Biochemist: The target is a DinB family protein from Bacteroidota, possibly just one domain of it: MNSSEEDIRNSLKSLNRTVEELIYFFSQDFDFTKRINTHWNAKDILGHLVFWQESFERNLRCVATGVEPKVLKGKLSEVNKQSVDSTRDVDIDMLINRLKKAQTSIQKNILNTSVFLIPYKKGSRDYSRLEHLKIVDAHIKKHLKQLKKYI

The starting design is a 91-residue minibinder: MSEAERYLEELERLLDELEEVAERLEEAEESGGSEEEIEELYRRAESLRRRIARKVDEIERFFERTGGEGSEAHERFEEMYNSLPMDVLKR

This is the structural model for those sequences.
Amino acid sequence: MNSSEEDIRNSLKSLNRTVEELIYFFSQDFDFTKRINTHWNAKDILGHLVFWQESFERNLRCVATGVEPKVLKGKLSEVNKQSVDSTRDVDIDMLINRLKKAQTSIQKNILNTSVFLIPYKKGSRDYSRLEHLKIVDAHIKKHLKQLKKYI
Amino acid sequence: MSEAERYLEELERLLDELEEVAERLEEAEESGGSEEEIEELYRRAESLRRRIARKVDEIERFFERTGGEGSEAHERFEEMYNSLPMDVLKR
Repeated sequence: MNSSEEDIRNSLKSLNRTVEELIYFFSQDFDFTKRINTHWNAKDILGHLVFWQESFERNLRCVATGVEPKVLKGKLSEVNKQSVDSTRDVDIDMLINRLKKAQTSIQKNILNTSVFLIPYKKGSRDYSRLEHLKIVDAHIKKHLKQLKKYI
Repeated sequence: MSEAERYLEELERLLDELEEVAERLEEAEESGGSEEEIEELYRRAESLRRRIARKVDEIERFFERTGGEGSEAHERFEEMYNSLPMDVLKR
């Protein structure tokens, strides 16, 4: 296994731990209706994270299987609003199941050495497998830190 | 204008510029803009992402150095940080 593939496996390991930590956080007996930032409560943040995890999973899977992905487009603020609006009526247990399902698919497809570049969002360049793992890992860690500070 | 406010205004300006470039990229790709124009826009966006990442690091170090947690400026920074494009966060 070359150095590039070792880095991918290490970043995947980090993301797996981060996802497990997110799941554990939402298994606890907190008030998830508590507002965490100016726009969102804790449950909204979970929906937002699941939405982006599923976007990464979908784009990766499409590229890995030779299917043209339907890449998110438009202003980031509007996409982020959609991430919460589209998940607001989904209960936490279902969001966690969707997160686990997305992560399982990512674990499978991210190791495909024929996948080089994966789209992220219209208006951004395509990113490598390693770059995507780092983006998603950092994004979840950012929100976990915020959740732990204010819950 | 305080030093904290100057930092935040600089970050906000960079974020606005990146959004404008991203919108311009979407338009160019939809309308069949030249490969040269599209590549230049990508280079500009990458430069902006690096500048944003450095500015965020500077602001975090500023608040650590000055003990500014809990201030109105720090709260404003956290709001901007929450709105960051995720592809800035990778490092």

How does it sit?

Structural biologist: Its three helices and C-terminal loop all contribute. Helices 1 and 2 meet the target's loops around K75 and G123 to R125, while helix 3 reaches the target's T38, K142 and K149. In the binder's terminal loop, M86 nestles among the target's W52, Y120, I135 and H139, and D87 hydrogen bonds to the target's S124 and Y127. All structures and outcomes here come from calculation, not experiment.

Biochemist: What happens with Y81F in helix 3, plus M86P and D87R in the terminal loop?

Structural biologist: A large predicted loss, with no reliable binding pose. Y81 lay against the target's K142, M86 filled a largely aromatic pocket, and D87 supplied hydrogen bonds. This variant alone cannot apportion the blame.

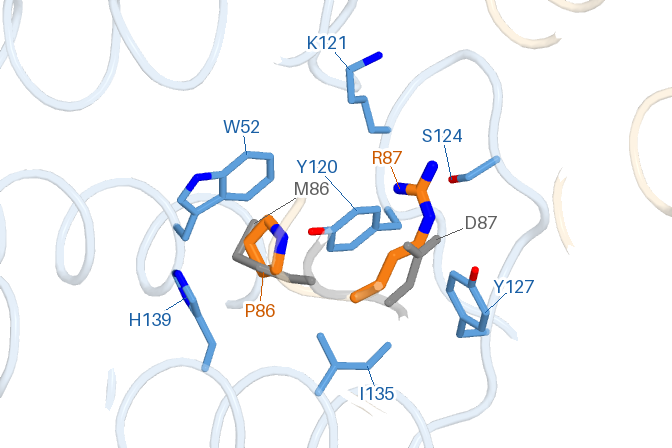
Binder mutations M86P and D87R near the target's W52, Y120 and Y127, with old side chains gray, new ones orange and target residues blue. In every panel, a dashed line is a polar contact in that particular model; the text goes by what most predictions agree on, which may be fewer bonds.

Biochemist: And M86P by itself?

Structural biologist: It is predicted to diminish binding sharply, again leaving the pose uncertain. Proline probably cannot reach into the pocket as methionine does, and it also constrains the backbone.

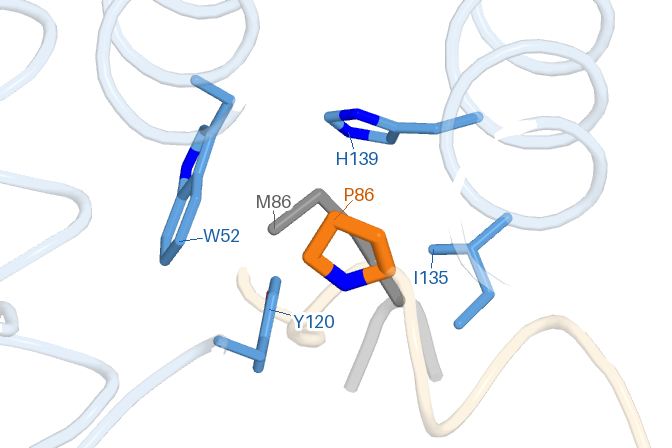
Binder mutation M86P with the target's W52, Y120, I135 and H139.

Biochemist: What about Y81E, N82W and L84Q, where helix 3 runs into the loop?

Structural biologist: Together they are predicted to be very harmful. In the parent, our best design so far, the backbones of Y81 and N82 hydrogen bond to the target's K142, and L84 grazes the target's L76. Lost aromatic packing or a crowding tryptophan could be responsible, but there is no dependable pose to check.

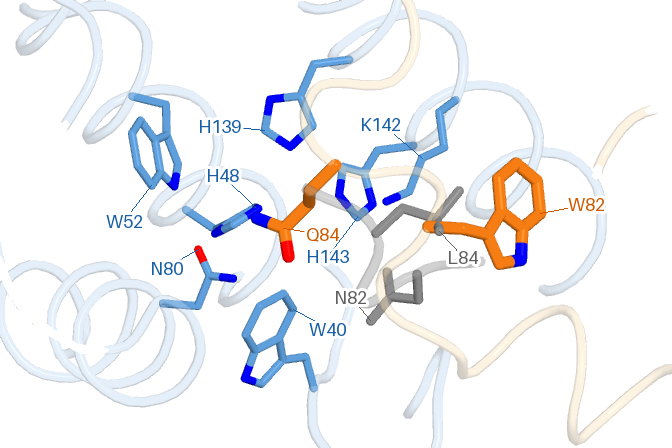
Binder mutations L84Q and N82W, overlaid on the parent's pose, near the target's W40, N80 and H143.

Biochemist: How does E75D in helix 3 fare?

Structural biologist: It is predicted to be harmless, with no real gain. Neither acid keeps a lasting contact with the target. The binder's L89 picks up the target's K142, but we keep the parent.

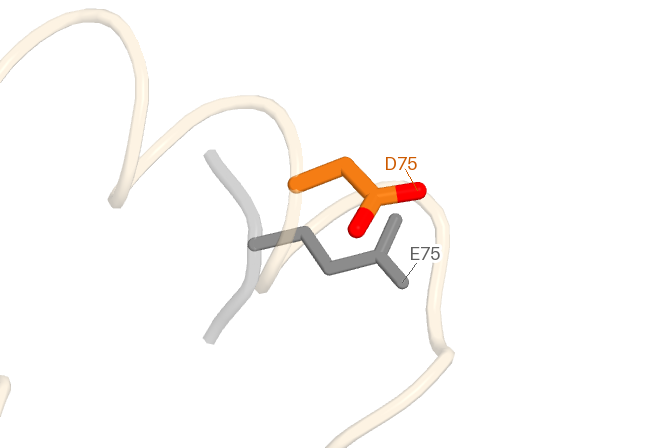
Binder mutation E75D, with no target residue near enough to draw.

Biochemist: And V21T in helix 1 with D87R?

Structural biologist: The predicted loss is large, and the binder's placement becomes unclear. V21 had no stable target contact, though it may support the fold. D87R puts a long, positive side chain where a short acid bonded to the target's S124 and Y127, making it a suspect, though not an isolated one.

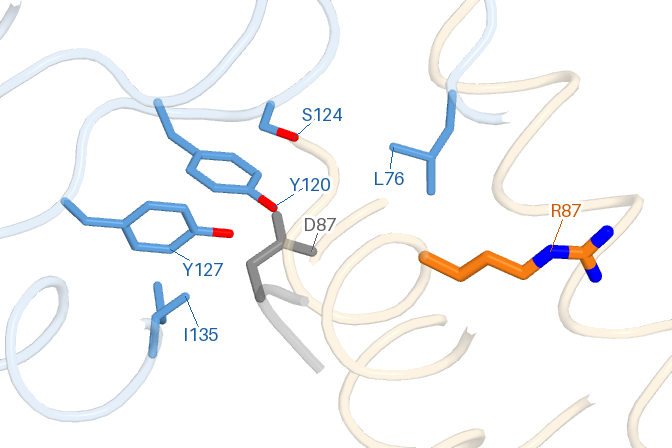
Binder mutation D87R, overlaid on the parent's pose, with the target's Y120, S124 and Y127.

Biochemist: What does D87L do alone?

Structural biologist: It is predicted to diminish binding greatly, with no convincing pose. Leucine could in principle lean on the target's Y120 and I135 as aspartate did, but its side chain cannot hydrogen bond. I infer that this site needs aspartate's short, polar character.

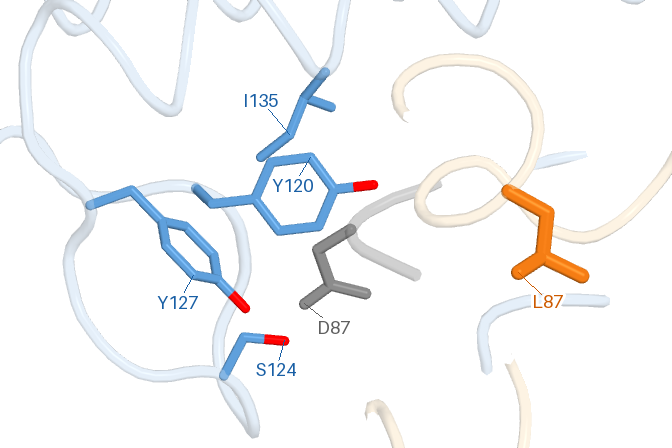
Binder mutation D87L, overlaid on the parent's pose, with the target's Y120, S124, Y127 and I135.

Biochemist: What about E46D in helix 2 with S83Q in helix 3?

Structural biologist: The pair is predicted to boost binding. D46 retains the salt bridge to the target's R125, though with less packing. S83 only brushed the target's L76, whereas the longer Q83 hydrogen bonds to the target's N80. That bond may explain the gain, but neither mutation is tested alone. Both enter the new parent.

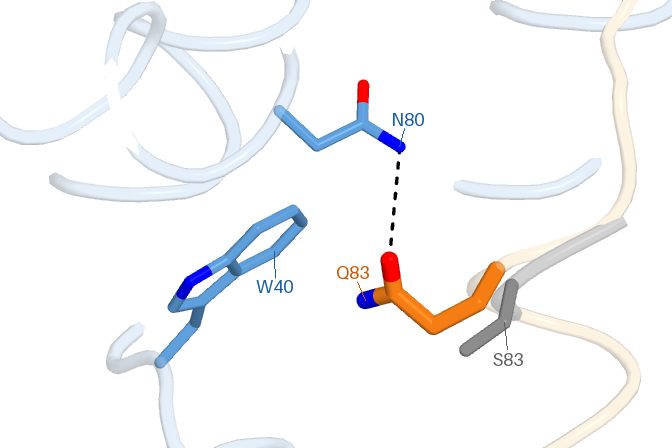
Binder mutation S83Q with the target's W40 and N80.

Biochemist: And L84T in the terminal loop?

Structural biologist: It is predicted to be severely harmful, leaving no trustworthy pose. L84's faint contact with the target's L76 hardly explains that. Perhaps leucine holds the binder's loop in shape, which would also fit the earlier variant containing L84Q.

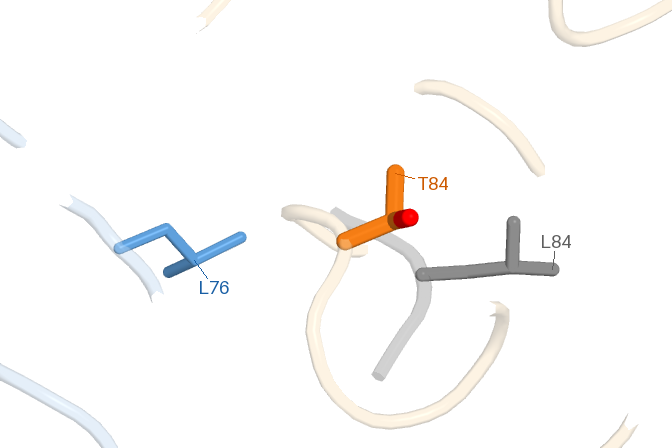
Binder mutation L84T beside the target's L76.

Biochemist: How about E26I and E29V in helix 1, with D46L?

Structural biologist: That gives a large predicted loss and an unresolved pose. E26 bonded to the backbone of the target's G74 and paired with its K121, while D46 paired with its R125; E29 had no persistent contact. Hydrophobic replacements probably suit these basic loops poorly, though their effects cannot be separated.

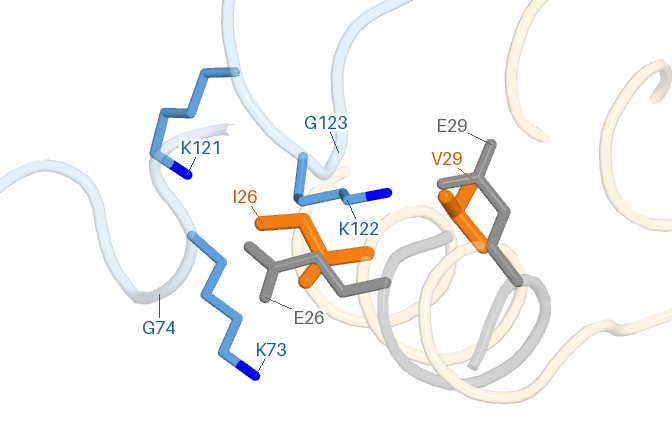
Binder mutations E26I and E29V, overlaid on the parent's pose, near the target's K73, G74 and K121.

Biochemist: And E30M, further along helix 1?

Structural biologist: Predicted binding is essentially unchanged. E30 only skimmed the target's K73, and methionine finds no regular partner, so the position looks peripheral. The parent stays.

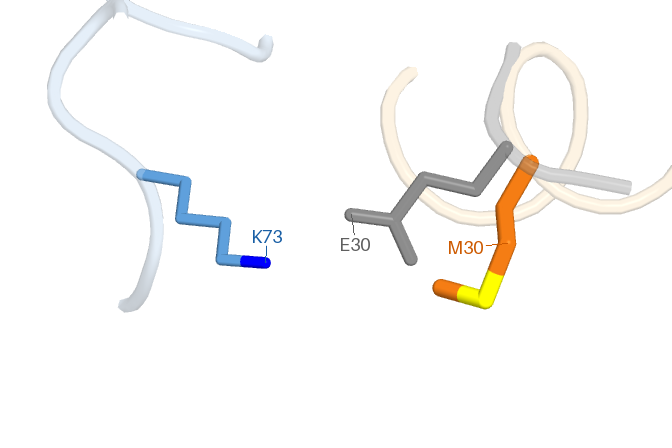
Binder mutation E30M near the target's K73.

Biochemist: What does K90D do, near the C-terminus?

Structural biologist: It is predicted to be neutral. K90 rested on the target's Y127 and I135, close to the like-charged R125. Aspartate removes that repulsion and touches the target's K134 and I135, but loses Y127. The binder's E79 and N82 also gain hydrogen bonds to the target's H39 and Q146. These changes may offset each other, and the mutation is not kept.

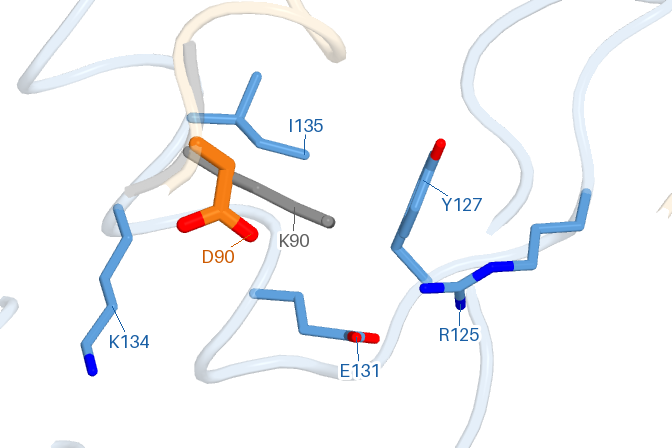
Binder mutation K90D with the target's R125, Y127, K134 and I135.

Biochemist: And K90L?

Structural biologist: That is a predicted gain. Leucine also removes the repulsion, but lies across the target's Y127, E131, K134 and I135. The same E79 and N82 bonds appear as with aspartate, so broader nonpolar packing is the likelier cause. L90 joins the parent.

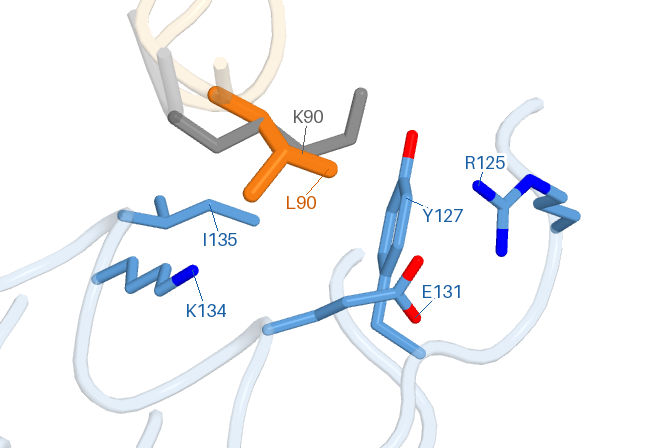
Binder mutation K90L with the target's Y127, E131, K134 and I135.

Biochemist: What about A22S and L25I in helix 1, with L89F in the loop?

Structural biologist: The combination is predicted to be helpful. S22 adds a hydrogen bond to the backbone of the target's G123, and I25 touches that glycine as leucine did. F89 covers the same target residues as L89, namely A138, H139 and K142, perhaps more fully. Elsewhere, the binder's E60 gains a salt bridge to the target's K142, while the binder's E79 and Y81 lose hydrogen bonds. No single mutation can take the credit, and all three carry forward.

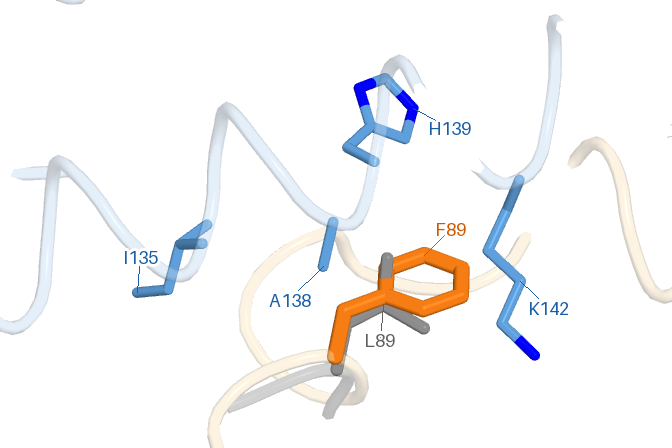
Binder mutation L89F with the target's A138, H139 and K142.

Biochemist: How do M86V and L90M fare together?

Structural biologist: They are predicted to diminish binding. V86 keeps most pocket contacts and the backbone bond to the target's Y120, but no longer reaches its V136. M90 touches the same residues as L90. An underfilled pocket is plausible, although the flexible M90 could contribute. The parent stands.

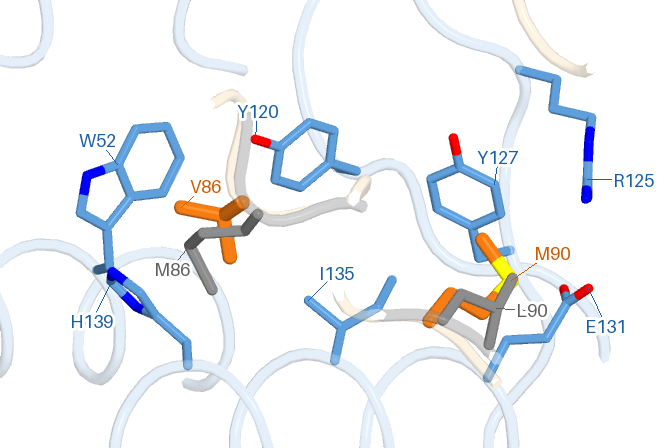
Binder mutations M86V and L90M with the target's W52, Y120, Y127 and I135.

Biochemist: And E29R with E75D?

Structural biologist: They are predicted to be harmless, without improving on the parent. R29 comes only into glancing contact with the target's D126, and D75 drops the hydrogen bond that E75 now makes to the target's T38. The binder's E26 also loses its bonds to the target's G74 and K121, so those may be dispensable. Neither mutation is kept.

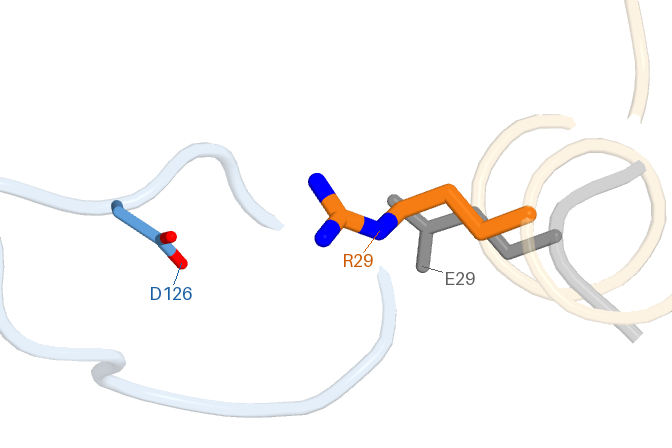
Binder mutation E29R near the target's D126.

Biochemist: What about E79K in helix 3, with M86F and F89A?

Structural biologist: The result is a predicted loss. At the binder's position 79, contacts shift from the target's N37 and T38 to its H39. F86 keeps the target's H139 and meets H48, but gives up packing with W52, Y120, I135 and V136. A89 scarcely reaches the target's A138. Lost packing at both loop positions probably matters, though no mutation is isolated.

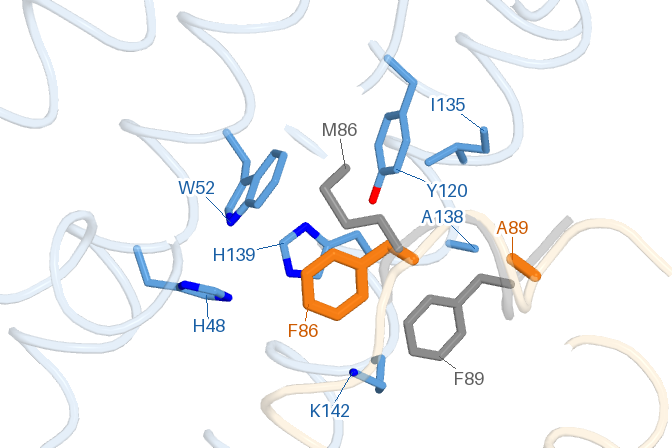
Binder mutations M86F and F89A with the target's H48, W52, A138 and H139.

Biochemist: Which design comes out best overall?

Structural biologist: The one carrying A22S, L25I, E46D, S83Q, L89F and K90L, a large predicted gain over the start, with a confidently modelled interface: MSEAERYLEELERLLDELEEVSERIEEAEESGGSEEEIEELYRRADSLRRRIARKVDEIERFFERTGGEGSEAHERFEEMYNQLPMDVFLR

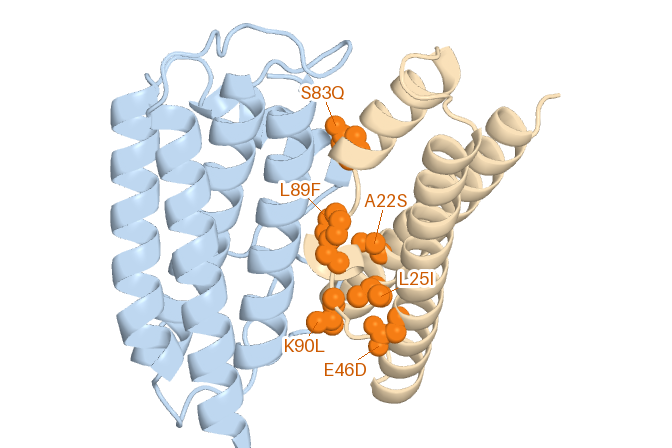
The final complex, with the target pale blue, the binder pale orange and side chains that differ from the start as orange spheres.

Biochemist: So what does this target want from a binder?

Structural biologist: The predictions put most weight on the binder's terminal loop. They favor a long, flexible methionine at 86 for the target's pocket around W52 and Y120, aspartate at 87 to bond with the target's Y127, and leucine at both 84 and 90. With support only from combined mutations, they also favor phenylalanine at 89, glutamine at 83 facing the target's N80, serine at 22 facing its G123, and an acid at 46 facing its R125.

They argue against proline at 86, leucine at 87 and threonine at 84. Less certainly, they discourage valine or phenylalanine at 86, arginine at 87, alanine at 89, and hydrophobic replacements for the acids facing the target's basic loops. The binder's positions 29, 30 and 75 appear tolerant, but the mutations tried there offer no predicted gain.